Side-chain edits in a nanobody designed against UPF0235 protein DD706_18810

The site addressed here, on UPF0235 protein DD706_18810 from Nitrospirota, poses a problem of mixed chemistry. Strands and neighbouring loop and helix residues set greasy side chains beside acidic, basic and neutral polar ones. A binder must cover the nonpolar surface without leaving buried charges unpaired. All structures and binding outcomes described here are computed, not measured.

Target sequence: MELARCVIERLEGIEIRIFIQPRASKTEMVGLHGEALKIRIASPPVDGQANAELCRYLARHVGVPQQCVQLISGFSSRQKRVFITGKTLAEIGAVLSKSPSLKNPEHPRGK

Starting nanobody sequence: DVQLQASGGGSVQAGGSLRLSCVASQNIEGFFLHGWYRQVPGSQRERVALIINDRTNYAGSVEGRFTISRDNAKNSIYLQMNNLKPEDSAVYYCRALDDDGYWGQGTQVTVSS

This is the structural model for those sequences.
């Protein structure tokens, strides 16, 4: 499945490439944007708030304490890398694959 | 293509201290993970201490006794080991990770009772 393109398994945890779209009405996974997981972020475009909302959302959906989710690059960029500890690749993949957006990825017709 | 050289191991009595050093062949400041692992023969390498960006993470068995740090100007990662115990005896390996991951060759720590 296409989800593998946005994750990298490391000895210490799981790295996920993220592309954010801020100023959304709600925070939600949308699908893939290249080799990144696209997530709409319900927050102002202030980087600190969007980053905090992203990490909170991922921790909640993956089922780990918030301290287990760290932004490791892209603090001022829409393209971000997040590192998650406390779950295996299989466990994280199962959670992300249950998202309606990821089960039905956006059609590639010039979307 | 990054080489990590660990040093500072040796033999010490229980209750003693050692400081391990790991020098990288190039700048690793931008790597998101720096750390130390250890291995006893016949076992898997186990995490000792990590710096992930600005957070430290210690194995429970060493918390309060070991301190990880780094000196970016010297491309170095350190492990200060205090109140050493015989169960701390192992080969210690430094680790650096960003797009690719790298290991040092290891330095032996032997703690006598």
């Amino acid at each position: 499945m296409e989800l593998a393109r946005c994750v990298i398994e490391r000895l210490e945890g799981i790295e996920i490439r993220i592309f954010i779209q801020p100023r959304a009405s709600k925070t939600e996974m949308v699908g893939l944007h290249g080799e990144a997981l696209k997530i709409r972020i319900a927050s102002p475009p202030v980087d600190g708030q969007a980053n905090a909302e992203l990490c909170r959302y991922l921790a909640r959906h993956v089922g780990v304490p918030q301290q287990c989710v760290q932004l490791i690059s892209g603090f001022s960029s829409r393209q971000k890398r997040v590192f998650i500890t406390g779950k295996t690749l299989a466990e994280i993949g199962a959670v992300l694959s249950k998202s309606p957006s990821l089960k039905n990825p956006e059609h590639p017709r010039g979307k | 293509d990054v080489q990590l050289q660990a040093s500072g191991g040796g033999s010490v009595q229980a209750g003693g201290s050692l400081r391990l050093s790991c020098v990288a062949s190039q700048n690793i400041e931008g790597f998101f993970l720096h750390g130390w692992y250890r291995q006893v023969p016949g076992s898997q390498r186990e995490r000792v201490a990590l710096i992930i960006n600005d957070r430290t993470n210690y194995a429970g068995s060493v918390e309060g006794r070991f301190t990880i740090s780094r000196d970016n100007a010297k491309n170095s990662i350190y492990l200060q080991m205090n109140n050493l115990k015989p169960e701390d005896s192992a080969v210690y390996y430094c680790r650096a990770l960003d797009d690719d991951g790298y290991w040092g060759q290891g330095t032996q720590v032997t703690v006598s009772s």

Numbering is sequential along each chain and follows no antibody scheme. Initially, the binder's CDR1 meets target Ile72, Phe83 and Glu12, CDR2 lies mainly along target Gln70 to Ile72, and CDR3 reaches target Arg10, Glu12 and Arg81. Framework residues cover target Leu11 and Glu12. Each step edits the baseline, meaning the best design so far.

Versus the baseline, I52V is predicted to bind far worse. In CDR2, Ile52 rests against target Gln70 and Phe83, and its backbone hydrogen-bonds to Gln70. Valine is only one carbon smaller, yet the variant has no reliable placement on the target. Looser packing may contribute, but the contacts do not explain so large a loss.

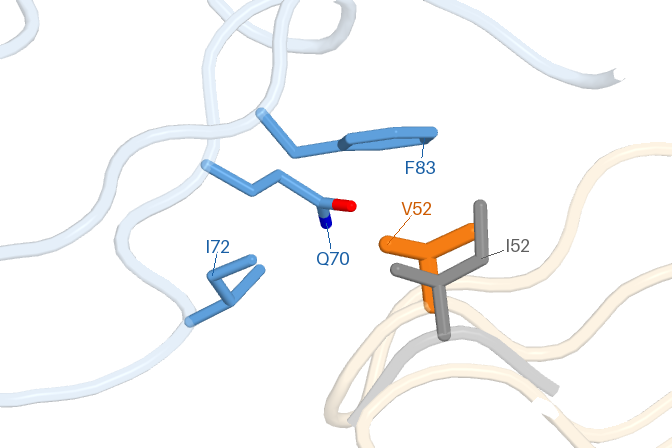
I52V beside target Gln70, Ile72 and Phe83, with the old side chain gray, the new one orange and target residues blue. Here and below, any dashes link polar atoms that lie close in one sampled model; the description keeps to bonds found in a majority of the models.

The binder bearing H34F outperforms the baseline in the prediction, and the edit is carried forward. Neither side chain at this CDR1 position touches the target consistently. Elsewhere, binder Leu33 gains packing with target Phe83 and binder Arg95 with target Leu11 and Glu12, while binder Asp98 loses its salt bridge to target Arg81. The benefit is presumably indirect, with the nonpolar ring helping to position its neighbours.

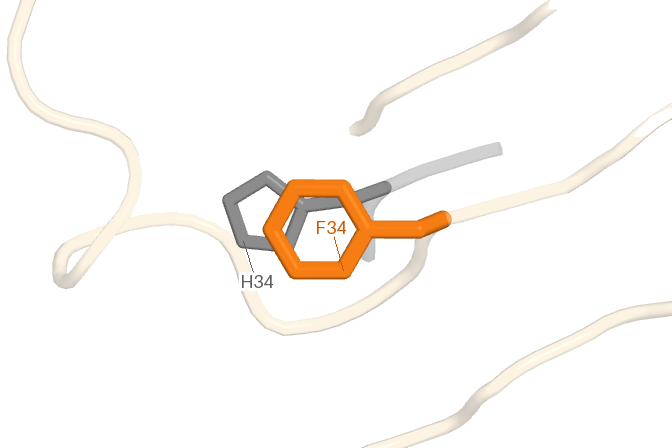
H34F, with no target residue near enough to be drawn.

Consider R55N, R95D and D100T together. Predicted affinity is greatly lowered, and no dependable complex emerges. In the baseline, Arg55 of CDR2 contacts target Gln66, Gln67 and Gln70. In CDR3, Asp100 only grazes target Arg10, whereas Arg95 forms a salt bridge with target Glu12. Turning that attraction into repulsion is the likeliest cause, although no edit is isolated.

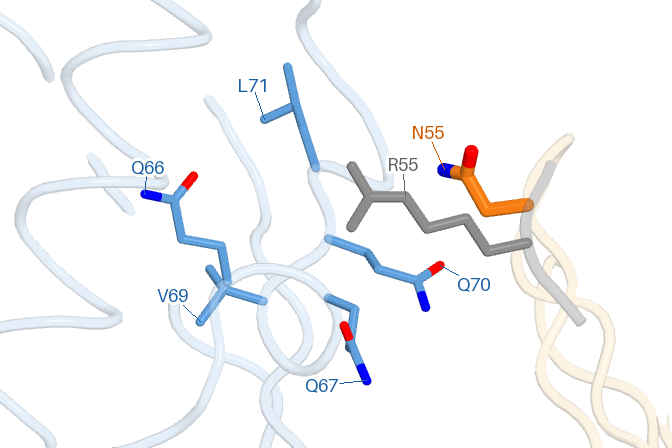
R55N beside target Gln66, Gln67, Gln70 and Leu71.

When F32S enters the binder, predicted affinity falls steeply. The CDR1 ring of Phe32 covers target Ile72 and Phe83, and the serine variant cannot be placed with confidence. A small polar side chain probably leaves this hydrophobic patch uncovered.

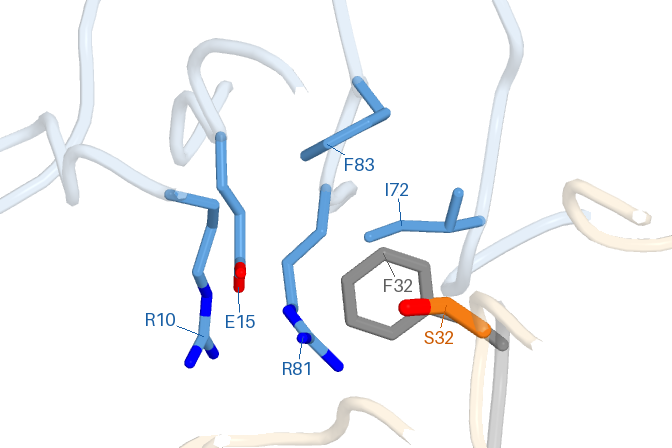
F32S, overlaid on the earlier design's pose, near target Ile72, Arg81 and Phe83.

Against the baseline, L97P is modelled as binding much worse, with no trustworthy pose. Leu97 in CDR3 lies against target Arg10, whose side chain offers a nonpolar stem. Proline has less reach and restricts the backbone, which may also disturb the hydrogen bonds from the main chain of binder residues 98 and 99 to Arg10.

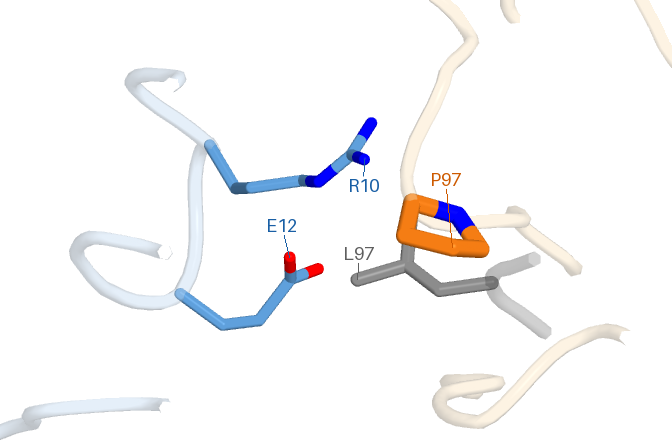
L97P near target Arg10 and Glu12.

The binder carrying R55F is predicted to surpass the baseline and replaces it. Arg55 hydrogen-bonds to the backbone of target Gln66 and packs against Gln67 and Gln70. Phenylalanine gives up the bond, keeps the packing and adds target Cys68, suggesting that a flat nonpolar face suits this helix-to-strand stretch. Within CDR2, the hydrogen bond to Gln70 passes from the Ile52 backbone to Asn53, which leaves target Ile72.

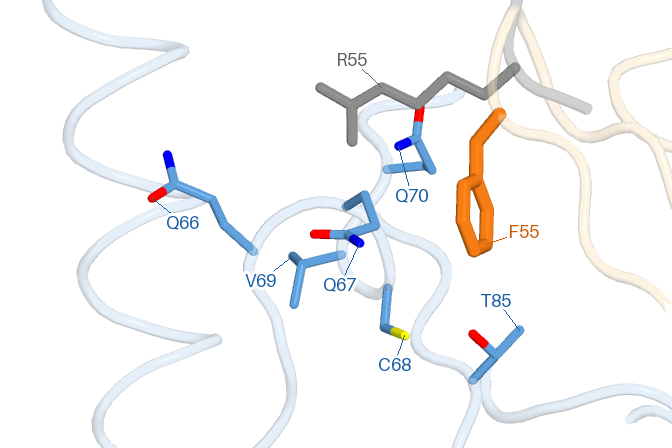
R55F beside target Gln66, Gln67, Cys68 and Gln70.

Take N53I, F55R and D98S together. Computed affinity is neither raised nor lowered appreciably, so the baseline stands. Ile53 exchanges hydrogen bonds with target Gln70 and Leu71 for packing on Ile72. Arg55 loses target Cys68 but bonds to the Gln67 backbone, and binder Ile52 regains its backbone bond to Gln70. In CDR3, Ser98 preserves the main-chain bond to target Arg10. Gains and losses may cancel, so the advantage of Phe55 could depend on its neighbours.

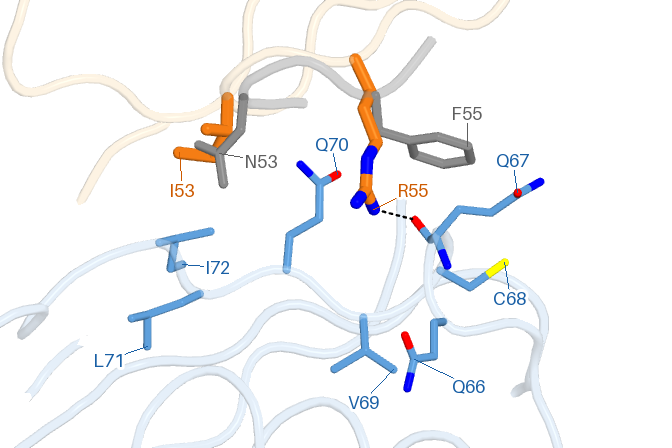
F55R and N53I along target Gln66 to Ile72.

With F32E, L33M and G101R in the binder, expected affinity drops sharply and the pose becomes uncertain. Baseline Leu33 sits against target Glu12 and Phe83, while Gly101 in CDR3 makes no lasting contact. Glutamate at 32 would bring a charge onto target Ile72 and Phe83. That echoes F32S, but the other edits may share the blame.

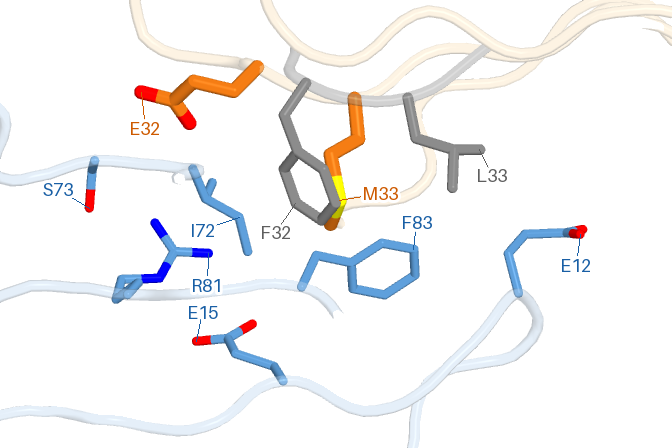
F32E and L33M near target Glu12, Ile72, Arg81 and Phe83.

Versus the baseline, D99E is predicted to bind about equally well and is not retained. Both acids at this CDR3 position form a salt bridge with target Arg81 and keep the main-chain hydrogen bond to target Arg10. The flexible arginine apparently accommodates the extra length.

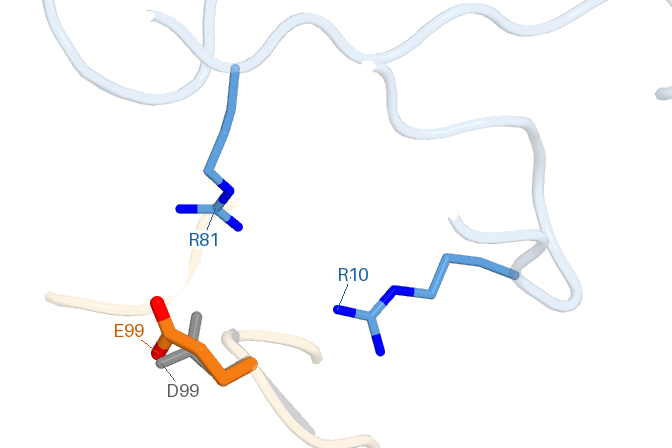
D99E beside target Arg10 and Arg81.

The binder bearing L33I underperforms the baseline by a wide computed margin. Isoleucine still touches target Glu12 and Phe83, but other contacts disappear: the hydrogen bond from binder Asn53 to target Gln70, the packing of binder Phe55 on target Cys68, and the backbone bond from binder Asp98 to target Arg10. Branching next to the backbone may shift how the whole binder sits.

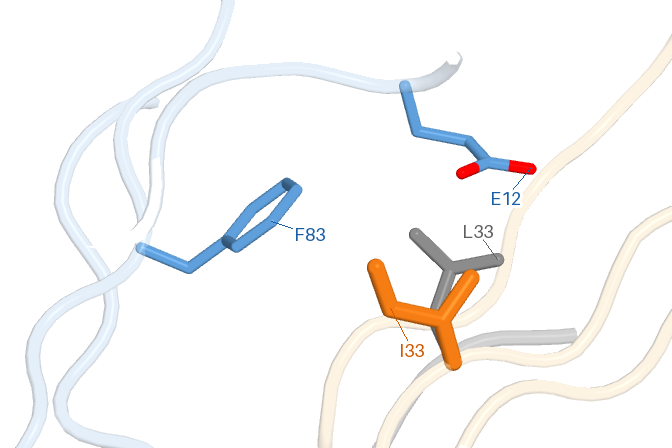
L33I beside target Glu12 and Phe83.

Consider I52V again, now alongside Phe34 and Phe55. Predicted affinity is essentially unchanged, and the baseline is kept. Valine stays against target Gln70 but loses isoleucine's contact with target Phe83. The contrast with the first step suggests that the intervening edits make the interface less dependent on this side chain.

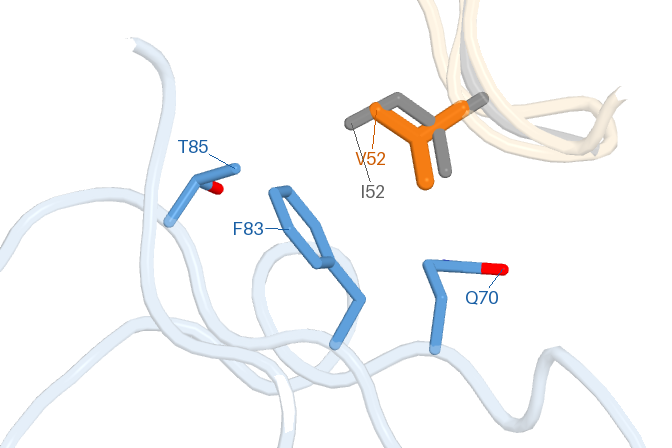
I52V near target Gln70, Phe83 and Thr85.

When N53D, D99Q and D100W are introduced together, modelled affinity falls a long way, leaving no credible pose. Asn53, which hydrogen-bonds to target Gln70 and the Leu71 backbone, becomes charged. Position 99 loses the charge that pairs with target Arg81, and a bulky ring replaces an aspartate that merely brushes target Arg10. This step alone cannot separate those effects.

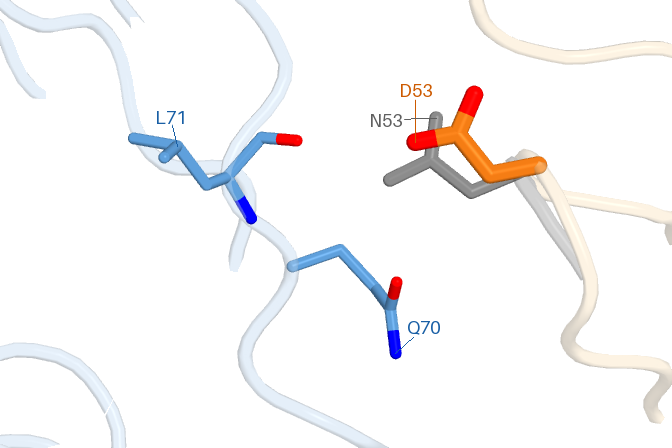
N53D, overlaid on the earlier design's pose, beside target Gln70 and Leu71.

Compared with the baseline, N53I alone is expected to bind about as well, and it is set aside. The hydrogen bonds to target Gln70 and Leu71 give way to packing against Gln70 and Ile72. Nonpolar contact of a suitable shape can apparently compensate for them.

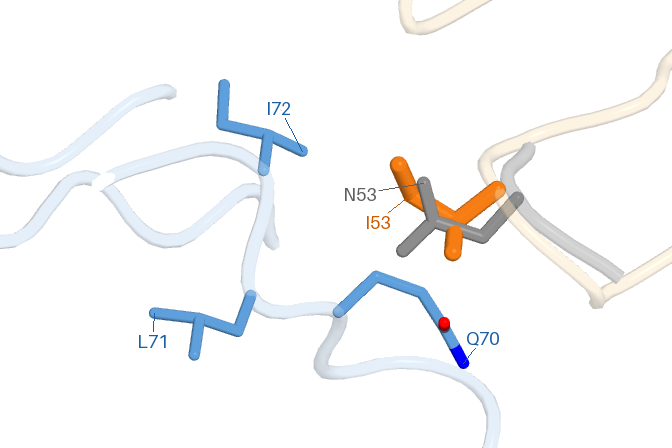
N53I beside target Gln70, Leu71 and Ile72.

The binder carrying L33F falls far short of the baseline in the prediction. The ring keeps target Glu12 but loses leucine's contact with Phe83. Binder Tyr37 and Leu50 stop packing on Glu12, although binder Leu97 begins to, and binder Arg95 leaves target Leu11. The ring probably crowds this region, and together with L33I it points to a need for leucine's particular shape.

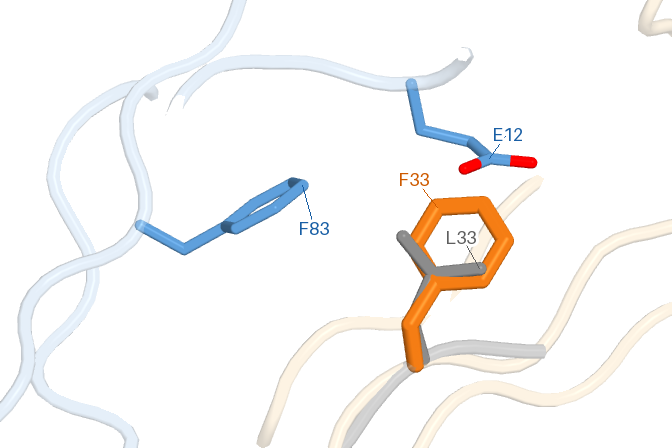
L33F beside target Glu12 and Phe83.

Take D99S. Computed affinity stays near that of the baseline, which remains in place. Serine forfeits the salt bridge to target Arg81 while keeping the main-chain bond to target Arg10. The ion pair therefore seems to add little, perhaps because water competes well for both charges.

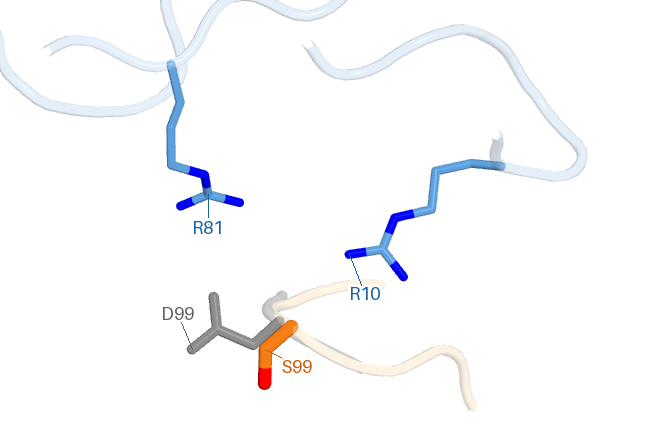
D99S near target Arg10 and Arg81.

When F32P is put into the binder, predicted affinity falls heavily. Proline reaches target Ile72 but no longer Phe83. Binder Tyr37 also loses target Leu11, and binder Asp98 its backbone bond to target Arg10. As with serine, a small side chain seems unable to replace the aromatic ring, and proline may additionally distort CDR1.

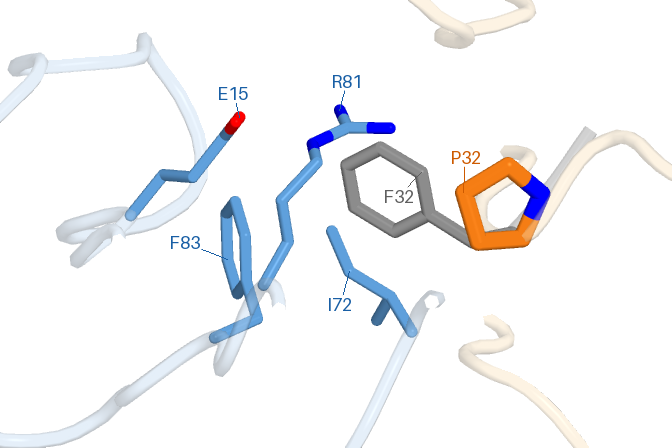
F32P near target Glu15, Ile72, Arg81 and Phe83.

Versus the baseline, N53L is predicted to bind worse. Leucine surrenders the hydrogen bonds to target Gln70 and Leu71 and packs only on Ile72, while binder Phe55 loses target Cys68. Isoleucine gives up the same bonds without penalty, so the difference probably lies in how leucine fits against the strand.

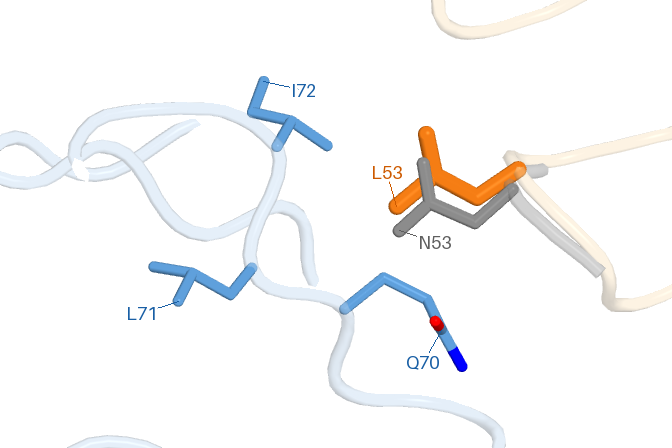
N53L beside target Gln70, Leu71 and Ile72.

The binder bearing only N53D greatly underperforms the baseline in the model and has no well-defined pose. Aspartate resembles asparagine in shape, but its side chain cannot donate a hydrogen bond, and target Gln70 and Leu71 offer no countercharge. Since neutral replacements fare better, an unpaired charge is the probable cause. This edit could by itself account for the loss seen with D99Q and D100W.

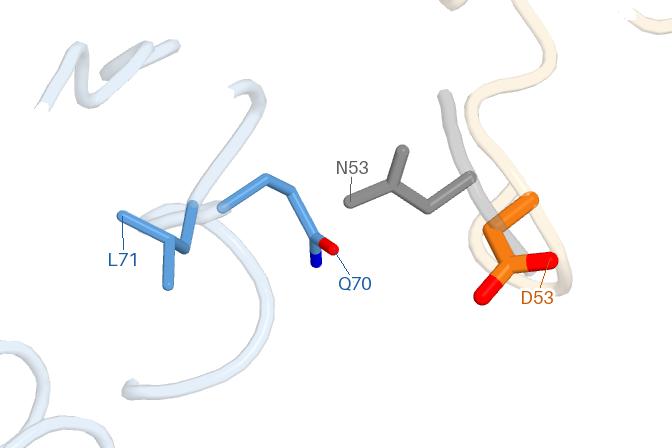
N53D near target Gln70 and Leu71.

Consider L50F, I52V and D98G together. Predicted affinity is raised, and all three are carried forward. In CDR2, Phe50 keeps leucine's contact with target Glu12 and extends to Thr85, while Val52 touches target Gln70 and Phe83 as isoleucine does. Gly98 preserves the bond to target Arg10, which needs only the main chain. The larger ring may complement the smaller valine, but with I52V neutral on this baseline and the others untested singly, no one edit can be credited.

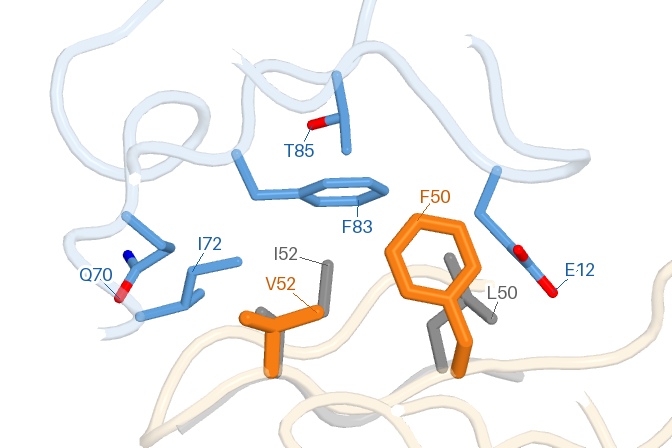
I52V and L50F near target Glu12, Gln70, Phe83 and Thr85.

This design, carrying H34F, L50F, I52V, R55F and D98G, is the best overall. It is predicted to bind far better than the starting nanobody, with a confidently modelled interface.

Final sequence: DVQLQASGGGSVQAGGSLRLSCVASQNIEGFFLFGWYRQVPGSQRERVAFIVNDFTNYAGSVEGRFTISRDNAKNSIYLQMNNLKPEDSAVYYCRALGDDGYWGQGTQVTVSS

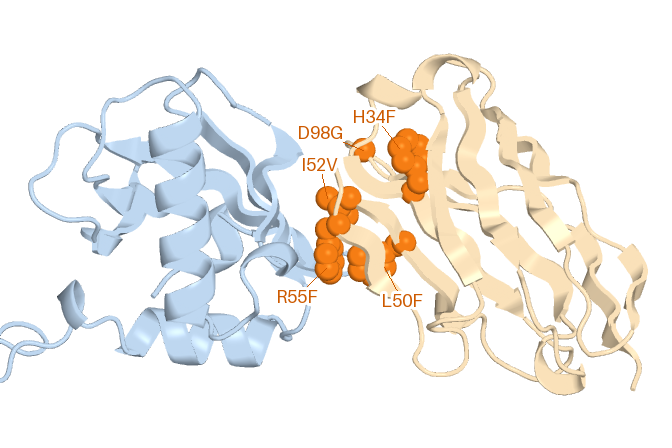
The final complex, with the target pale blue, the binder pale orange and side chains that differ from the start shown as orange spheres.

For this target, the predictions favor close nonpolar packing supported by well-placed polar contacts. Binder position 32 wants a large hydrophobic ring over target Ile72 and Phe83, and position 33 wants leucine against target Glu12 and Phe83. Phenylalanine is favored at 34, apparently as indirect support, and at 55, against target Gln67, Cys68 and Gln70. Phe50 with Val52 suits the neighbouring surface, at least alongside Gly98. Position 53 accepts asparagine for hydrogen bonding or isoleucine for packing.

Around target Leu11 and Glu12, the best design retains binder Arg95 for a salt bridge, Tyr37 for a hydrogen bond and Trp103 for packing, though none is tested alone. Target Arg10 is held by binder Leu97 and the backbone of residues 98 and 99, whose side chains have considerable freedom. The predictions argue against small residues at 32, isoleucine or phenylalanine at 33, aspartate or leucine at 53, proline at 97 and, less certainly, an acid at 95 facing target Glu12.